# Mutational analysis of a minibinder against endoribonuclease YbeY

The target was the bacterial endoribonuclease YbeY.

Target sequence: MPRVEFFSEEPVRGLNIRKLRNFTSRAAGELSLQCPVNVVLTGSQGIKKLNRRFFSKTGVTDVMAFDLGRPPLPVGGKFCEIYVCLSEARKAALRLGHGIGKELRILIVHGLLHLSGMDDLSPSAKNKMLEAGDELVNKLER

Starting binder sequence: MAMTVAEFAEELQRRGIPESIELAIIEEALEELRASGSRSVEERDFYKGDARYRIRYEVDAATETVSLLSIERLPA

Here is the predicted structure of the unmutated complex.
Amino acid sequence: MPRVEFFSEEPVRGLNIRKLRNFTSRAAGELSLQCPVNVVLTGSQGIKKLNRRFFSKTGVTDVMAFDLGRPPLPVGGKFCEIYVCLSEARKAALRLGHGIGKELRILIVHGLLHLSGMDDLSPSAKNKMLEAGDELVNKLER
Amino acid sequence: MAMTVAEFAEELQRRGIPESIELAIIEEALEELRASGSRSVEERDFYKGDARYRIRYEVDAATETVSLLSIERLPA
Repeated sequence: MPRVEFFSEEPVRGLNIRKLRNFTSRAAGELSLQCPVNVVLTGSQGIKKLNRRFFSKTGVTDVMAFDLGRPPLPVGGKFCEIYVCLSEARKAALRLGHGIGKELRILIVHGLLHLSGMDDLSPSAKNKMLEAGDELVNKLER
Repeated sequence: MAMTVAEFAEELQRRGIPESIELAIIEEALEELRASGSRSVEERDFYKGDARYRIRYEVDAATETVSLLSIERLPA
């Protein structure tokens, strides 16, 4: 399984980081990802800066993934990063009626699916990604 | 050791600092370099796993350099 590390810009109180890391490593393995993965829990300002700098998009997304095509060279070789806005994740968890740990697993899987080559550029592609994400989360939770 | 902002960014990358945290630090360093002629020490906390870390760095606007002072794991 690929190496997974978690970082956070904000305090991680109320989060089981070890459990999330183990889940993410298993999910990355199921998707046959080869690169090391950093998962970064950001504040809203952090994710807006990334979105503006690298994607020229609005700040409406609650997860971003950087694939192998844009590694920070030359240090340490290639890796992948997934950015999750923690405040948006907490809002979504409340609205959807499940815990923050579940929401983070859903968002992380979406990031991993992007890294594996899926997209959500059309309604059909988005639905396929959502279905694949649900299947993977359910499989690993049992 | 004093270095340019570009060299400081490379040093942070070498130490495994994720891009969003690096960008926040570099943005702050650039703001401090534009401040008039003084030296400042800046701090930023981040979390790796469930451990809290503090990076400290010095910005010297007069020489246009940055020095990494420490990256330390803080007590729980």

All structures and binding outcomes described here were computed rather than measured.

## Step 1: p.Tyr47Leu

What p.Tyr47Leu produced was weaker predicted binding. In the binder's first strand, Tyr47 had formed a backbone-to-backbone hydrogen bond with target Ser8 and lain against target Ser8, Glu10, Pro11 and Val12. The leucine variant could not be placed reliably, suggesting that a branched side chain was a poor substitute for the flat ring. The starting design remained the incumbent, the best design so far.

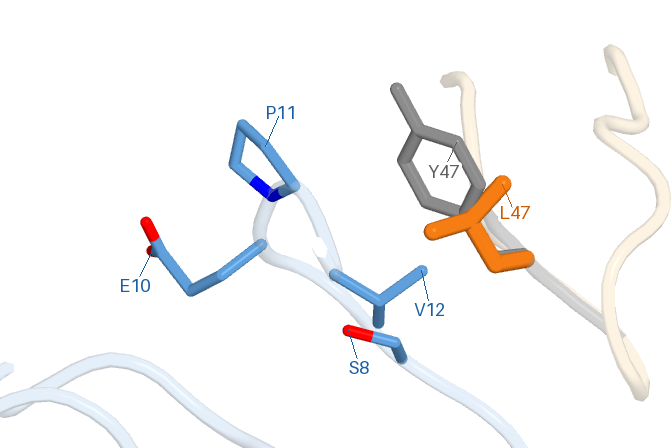
Binder p.Tyr47Leu, with the old side chain in gray, the new one in orange, and target Ser8, Glu10, Pro11 and Val12 in blue. In every panel, a dashed line is a polar contact in that particular model; the text follows the consensus of the predictions, so the two can differ.

## Step 2: p.Phe46Tyr

The p.Phe46Tyr variant was predicted to bind about as well as the incumbent. At this position in the binder's first strand, either ring rested on target Phe7, and the added hydroxyl found no new partner. The mutation was not retained.

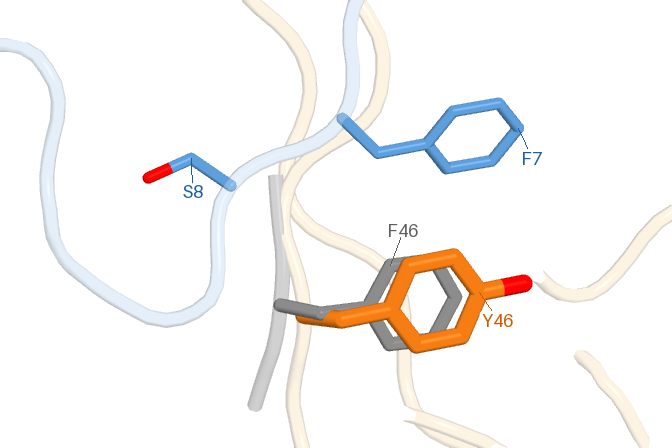
Binder p.Phe46Tyr beside target Phe7 and Ser8.

## Step 3: p.Glu10Asp

Taken on its own, p.Glu10Asp appeared neutral for computed binding. Binder residue 10, in the first helix, had no persistent contact with the target in either form, so shortening it while preserving its charge probably mattered little. Glutamate was kept.

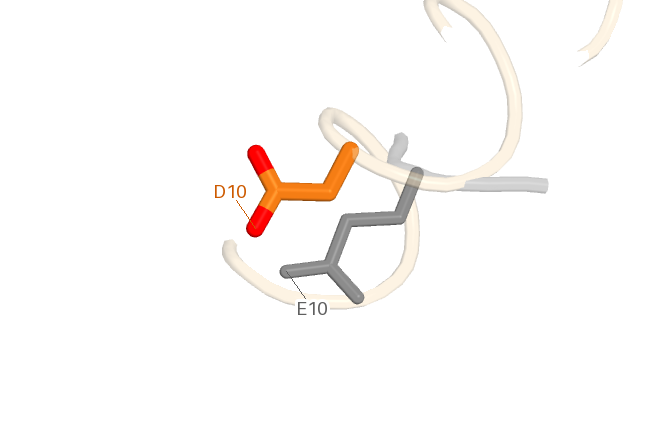
Binder p.Glu10Asp, with no target residue near enough to be drawn.

## Step 4: p.Phe46Asn, p.Tyr47Glu and p.Gly49Ile

Together, p.Phe46Asn, p.Tyr47Glu and p.Gly49Ile produced weaker modelled binding. The binder's strand residues Phe46 and Tyr47 had covered target Phe7 and the region around target Pro11, while Gly49, in the following loop, had shared a backbone hydrogen bond with target Phe6. No dependable binding mode emerged. The loss of both rings, a new negative charge near target Glu10, or a less flexible loop could each have contributed, but their effects were not separable. All three mutations were discarded.

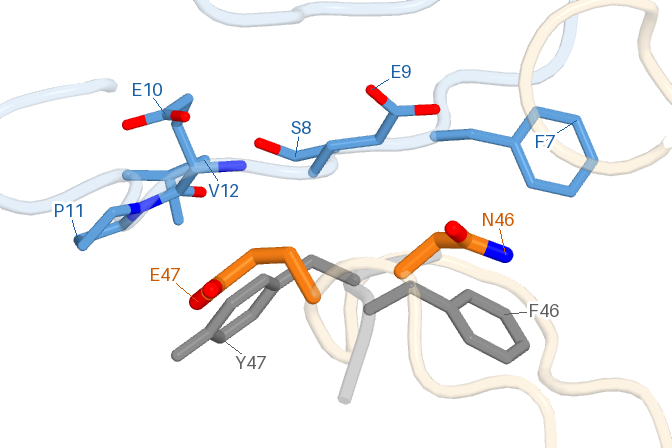
Binder p.Tyr47Glu and p.Phe46Asn along the target segment from Phe7 to Val12.

## Step 5: p.Gly16Tyr

The p.Gly16Tyr variant was predicted to bind better. Gly16, in a binder loop, had only grazed target Phe7, whereas tyrosine settled against target Phe79, plausibly burying hydrophobic surface that glycine could not reach. Elsewhere, target Arg70 gained packing from binder Gln13 and salt bridges with binder Glu19 and Glu22, although binder Ser20 lost its hydrogen bond to target Glu9. This variant became the incumbent.

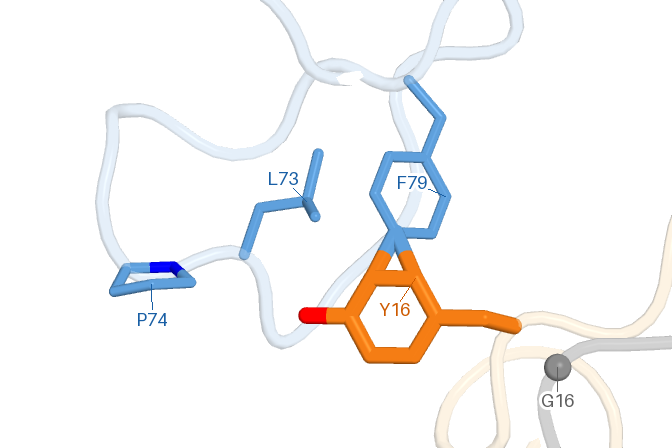
Binder p.Gly16Tyr with target Leu73, Pro74 and Phe79.

## Step 6: p.Gln13Arg

Taken on its own, p.Gln13Arg appeared to favor computed binding. Gln13, in the binder's first helix, had leaned on target Arg70. Arginine preserved that contact but brought positive charges close together. Arginine side chains can stack despite their mutual repulsion, yet the contacts offered no clear explanation for the gain. The mutation was carried forward.

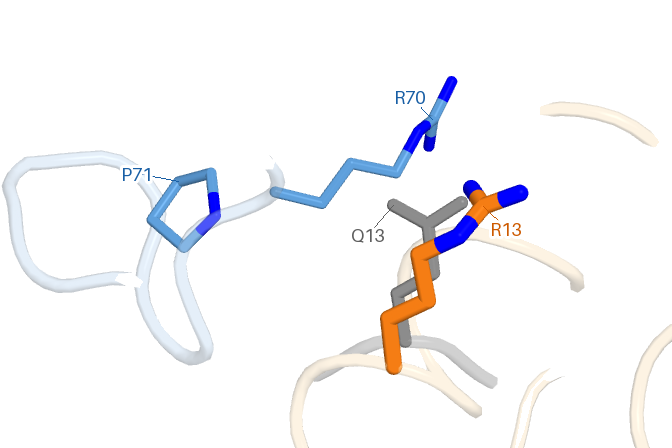
Binder p.Gln13Arg near target Arg70 and Pro71.

## Step 7: p.Ile21Leu

What p.Ile21Leu produced was weaker predicted binding. Ile21, in the binder's second helix, had packed against target Phe7, whereas leucine made no lasting contact. Because the two residues are isomers, the loss probably reflected how their branching fitted this particular arrangement of the interface. The incumbent kept isoleucine.

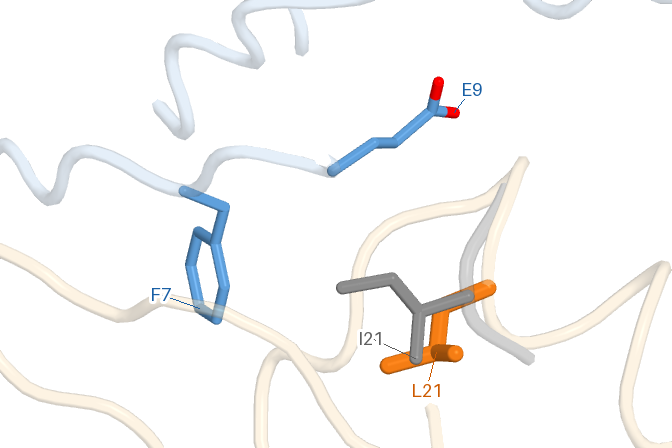
Binder p.Ile21Leu with target Phe7 and Glu9.

## Step 8: p.Arg44Tyr

The p.Arg44Tyr variant was expected to bind less well. Both residues, in the binder's first strand, made only marginal contact with target Glu9, so packing did not explain the difference. Arginine may have supplied a longer-range attraction to that carboxylate, which neutral tyrosine could not. The mutation was dropped.

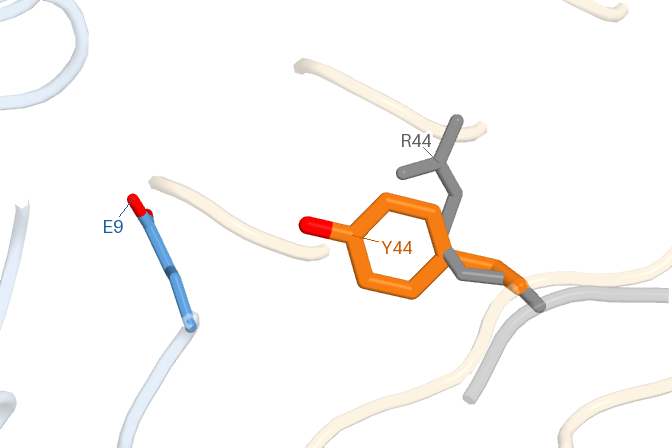
Binder p.Arg44Tyr beside target Glu9.

## Step 9: p.Tyr47Phe

In isolation, p.Tyr47Phe appeared to leave modelled binding about the same. Phenylalanine preserved the binder strand's backbone hydrogen bond to target Ser8 and its packing against target Glu10 and Pro11, and also reached target Glu9. Set beside the leucine result, this suggested that the aromatic ring mattered more than the hydroxyl. Tyrosine stayed in the incumbent.

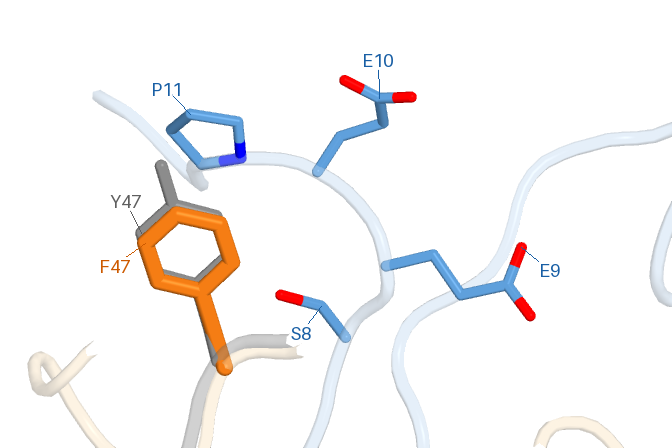
Binder p.Tyr47Phe with target Ser8, Glu9, Glu10 and Pro11.

## Step 10: p.Arg14Gln

The result of p.Arg14Gln was weaker computed binding. Arg14 had extended from the binder's first helix to lie against target Pro74, while glutamine held no stable contact. The shorter side chain presumably could not span the gap, and arginine was retained.

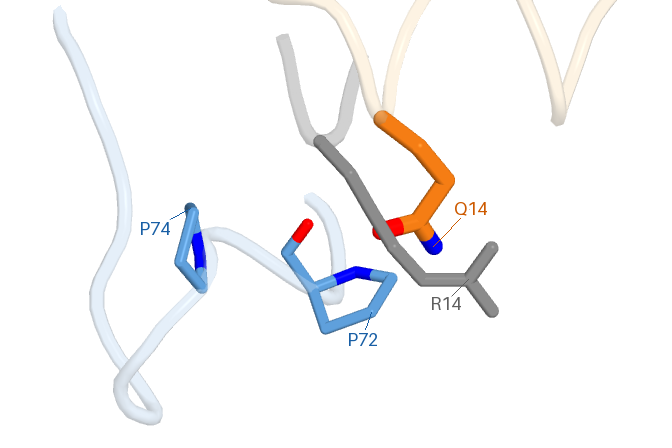
Binder p.Arg14Gln near target Pro72 and Pro74.

## Step 11: p.Pro18Met

The p.Pro18Met variant was predicted to bind far worse. Pro18, in the loop before the binder's second helix, had sat against target Phe7 and Val40. Methionine merely brushed target Phe7, Asn38 and Glu81, and the binder shifted position. Binder Tyr16 left target Phe79, binder Arg13 moved there from target Arg70, and binder Ser20 gained hydrogen bonds to target Glu81. A long, flexible side chain apparently could not reproduce the compact fit and backbone constraint of proline, which was kept.

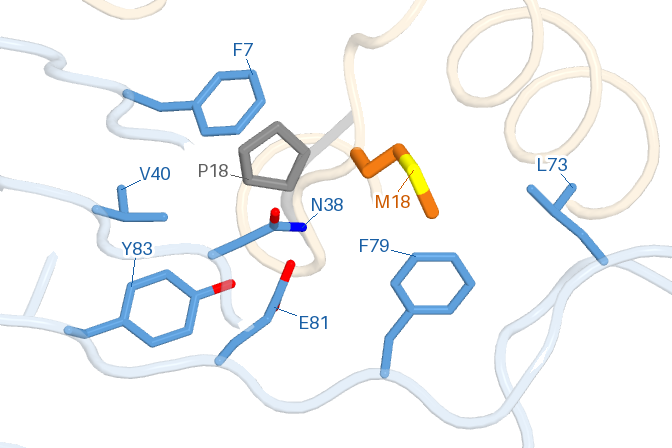
Binder p.Pro18Met among target residues including Phe7, Asn38, Val40, Phe79 and Glu81.

## Step 12: p.Glu27Phe

Taken on its own, p.Glu27Phe appeared to disfavor modelled binding strongly. Glu27, in the binder's second helix, had formed a salt bridge with target Lys49. Phenylalanine made no sustained contact, so the mutation probably exchanged a useful charge pair for an exposed hydrophobic ring. The incumbent was unchanged.

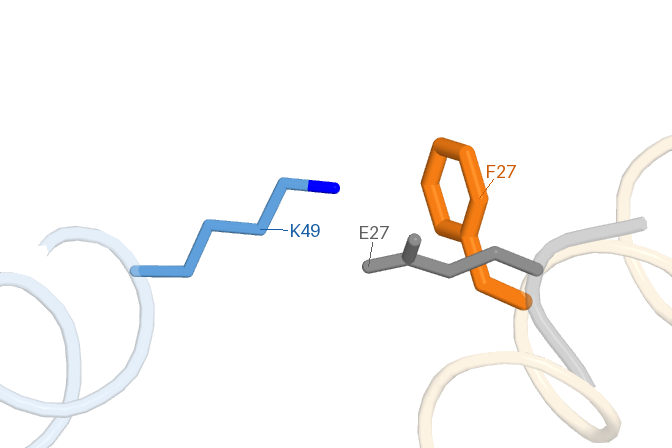
Binder p.Glu27Phe beside target Lys49.

## Step 13: p.Pro18Asp

What p.Pro18Asp produced was much weaker predicted binding. The binder's loop proline had covered target Phe7 and Val40, and with aspartate no trustworthy complex was obtained. Burying a carboxylate against those nonpolar side chains would be costly. Since uncharged methionine had also fared badly, however, the shape and rigidity of proline probably mattered too. The mutation was rejected.

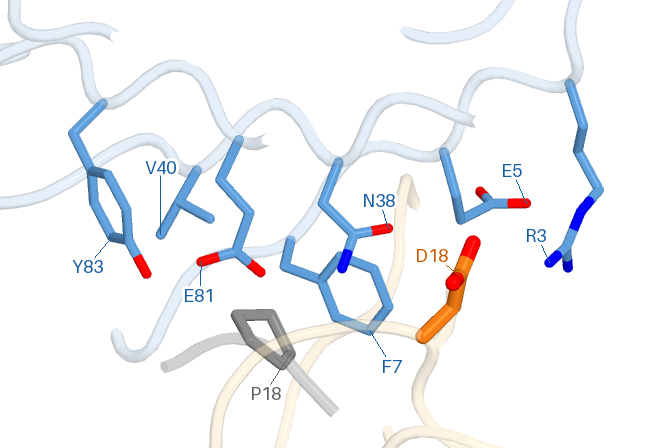
Binder p.Pro18Asp superimposed on the earlier design's pose, with target residues including Phe7, Asn38, Val40 and Glu81.

## Step 14: p.Phe46Tyr

The p.Phe46Tyr variant, now made in a binder carrying Tyr16 and Arg13, was predicted to bind better. The strand residue still rested on target Phe7, and the differences lay elsewhere. Binder Arg13 left the like-charged target Arg70 for target Phe79. Binder Glu19 exchanged target Phe54 for target Leu68, while approaching the negative charge of target Glu81.

The local contact did not explain the gain, and the contrast with step 2 suggested that the effect depended on the surrounding sequence. This variant became the incumbent.

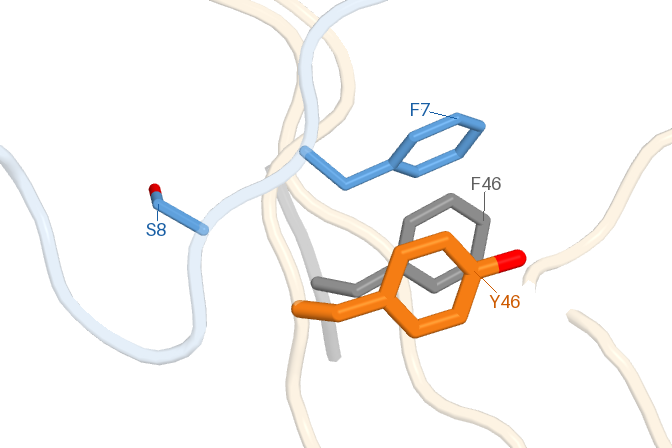
Binder p.Phe46Tyr with target Phe7 and Ser8.

## Step 15: p.Ser20Gln

By itself, p.Ser20Gln appeared to impair computed binding severely. Ser20, early in the binder's second helix, had nestled against target Phe54, Phe66 and Tyr83. It had made backbone hydrogen bonds with target Glu81 and Tyr83, with further hydrogen bonding to Glu81. The glutamine variant had no well-defined placement, probably because this enclosed site left no room for a longer polar side chain. Serine was retained.

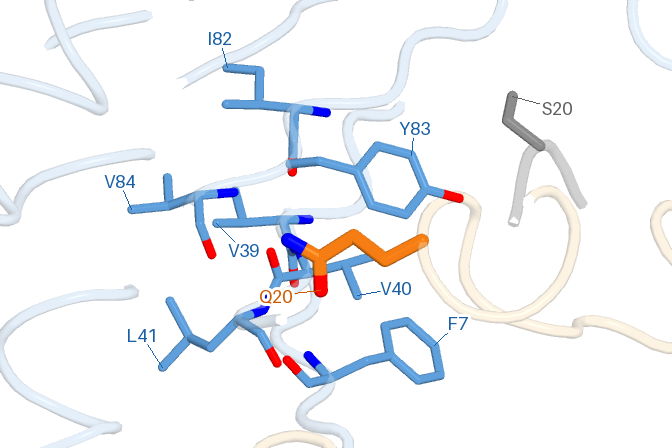
Binder p.Ser20Gln overlaid on the earlier design's pose, with target residues including Phe7, Val40 and Tyr83.

## Step 16: p.Ala24Trp

What p.Ala24Trp produced was far weaker modelled binding. Ala24, in the binder's second helix, had fitted against Lys49, Leu50 and Arg53 of a target helix. Tryptophan still touched Lys49 and Arg53 but no longer Leu50. Also lost were binder Tyr16's backbone hydrogen bond with target Asn38, binder Ile21's contact with target Gly46, and binder Glu31's salt bridge with target Arg52, although binder Tyr47 gained contact with target Glu9. The bulky indole may have wedged the helices apart, and it was not adopted.

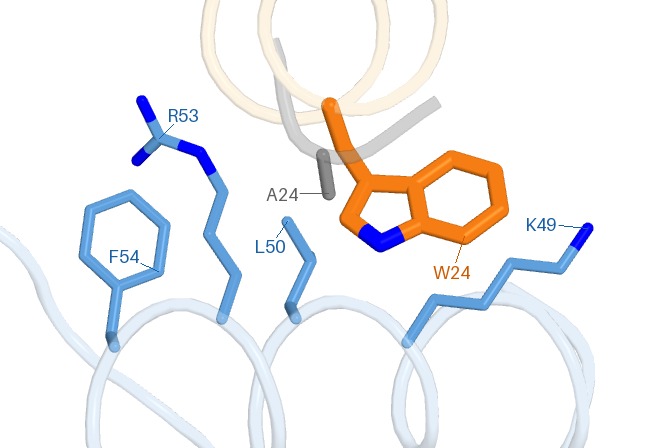
Binder p.Ala24Trp with target Lys49, Leu50, Arg53 and Phe54.

## Step 17: p.Ala24Asp

The p.Ala24Asp variant was expected to bind far worse. Although binder Ala24 had faced the positively charged target Lys49 and Arg53, aspartate gave no credible bound arrangement. Alanine had also touched target Leu50, so the site was probably too nonpolar and confined for a carboxylate. Together with the tryptophan result, this pointed to a need for a small, uncharged residue. Alanine remained.

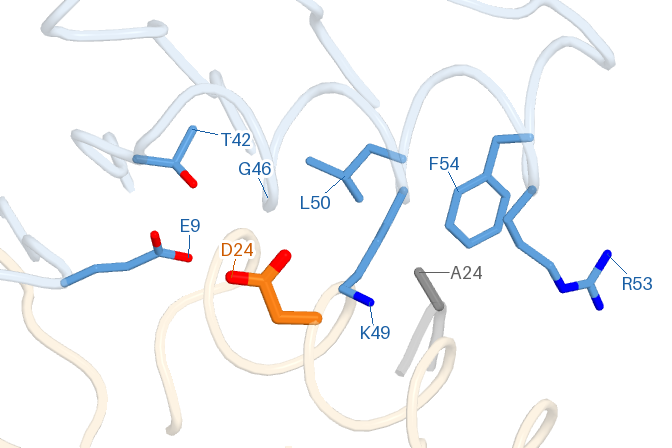
Binder p.Ala24Asp placed on the earlier design's pose, with target residues including Gly46, Lys49, Leu50 and Arg53.

## Step 18: p.Glu19Gln, p.Ile21Leu and p.Asp45Asn

Taken together, p.Glu19Gln, p.Ile21Leu and p.Asp45Asn appeared to favor predicted binding. In the binder loop, Gln19 kept the contact with target Leu68 and the backbone hydrogen bond with target Glu81, without placing a negative charge beside the latter. In the second helix, binder Leu21 preserved isoleucine's packing against target Gly46, Leu50 and Tyr83 and its backbone hydrogen bond with Tyr83, and added contact with target Glu9. In the first strand, binder Asp45 had skirted target Glu9, and asparagine lightly touched both Glu9 and Ser8.

Elsewhere, binder Tyr47 gained packing against target Glu9, while binder Glu27 lost a salt bridge with target Arg53 and binder Gly49 lost its backbone hydrogen bond with target Phe6. Reduced repulsion near the target's glutamates was a plausible explanation, but no single mutation could be credited. Leucine had been unfavorable alone in step 7, when that position had different contacts. All three mutations entered the incumbent.

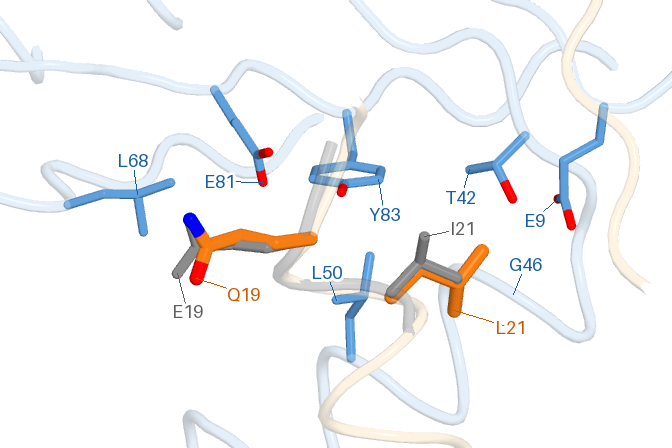
Binder p.Ile21Leu and p.Glu19Gln with target residues including Glu9, Gly46, Leu50, Leu68, Glu81 and Tyr83.

## Step 19: p.Tyr47Pro

What p.Tyr47Pro produced was much weaker computed binding. Binder Tyr47 had paired its backbone with target Ser8 and covered target Glu9, Glu10 and Pro11. Proline made only glancing contact with target Phe6, Phe7 and Ser8. Lacking both an amide hydrogen and an aromatic ring, it probably disrupted strand pairing and packing at once. Binder Arg13 also lost contact with target Pro71, as did binder Tyr16 with target Arg3. The mutation was discarded.

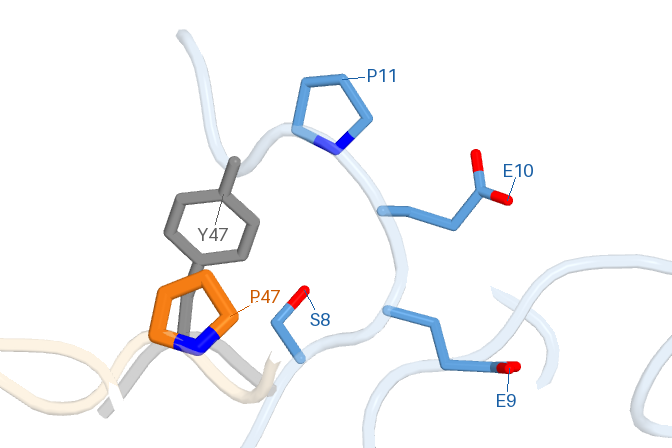
Binder p.Tyr47Pro beside target Ser8, Glu9, Glu10 and Pro11.

## The final design

The best design was that of step 18, carrying p.Gln13Arg, p.Gly16Tyr, p.Glu19Gln, p.Ile21Leu, p.Asp45Asn and p.Phe46Tyr. It was predicted to bind far better than the starting design, and its interface was modelled with confidence.

Final binder sequence: MAMTVAEFAEELRRRYIPQSLELAIIEEALEELRASGSRSVEERNYYKGDARYRIRYEVDAATETVSLLSIERLPA

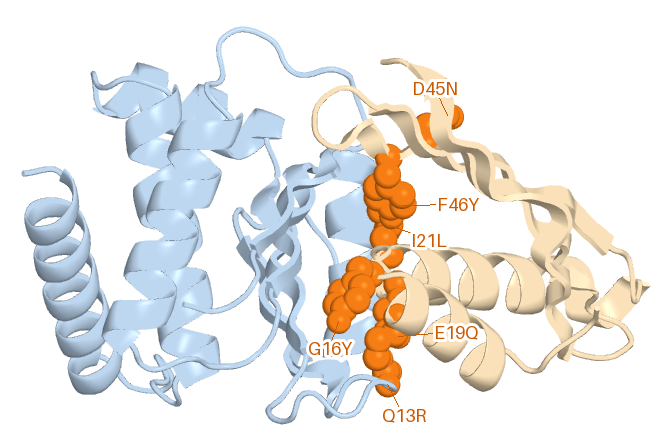
The whole final complex, with the target in pale blue, the binder in pale orange, and side chains that differ from the start as orange spheres.

## What the predictions favored

Along the binder's first strand, the predictions favored backbone pairing with target Ser8, supported by aromatic side chains. Position 47 accepted tyrosine or phenylalanine over target Glu10 and Pro11, but not leucine or proline. At position 46, against target Phe7, tyrosine equalled or surpassed phenylalanine, depending on the background. Arginine was preferred to tyrosine at position 44, where it ultimately formed a salt bridge with target Glu9.

At the center of the interface, the predictions favored compact binder residues: Pro18 against target Phe7 and Val40, Ser20 beside target Glu81 and Tyr83, and Ala24 against the target helix. Every larger or charged replacement tried at these positions carried a heavy predicted cost. Added bulk was instead rewarded at binder position 16, where tyrosine finally covered target Arg3, Pro36 and Phe79, and at positions 13 and 14, where arginine outperformed glutamine.

Acidic residues on the binder's second helix suited the basic target helix. Binder Glu28 and Glu31 paired with target Lys49 and Arg52, respectively, and replacing binder Glu27 with phenylalanine was strongly disfavored. Near target Glu81 and Glu9, the predictions favored neutral amides over acids at binder positions 19 and 45, along with leucine at 21, although that preference was shown only for the three in combination.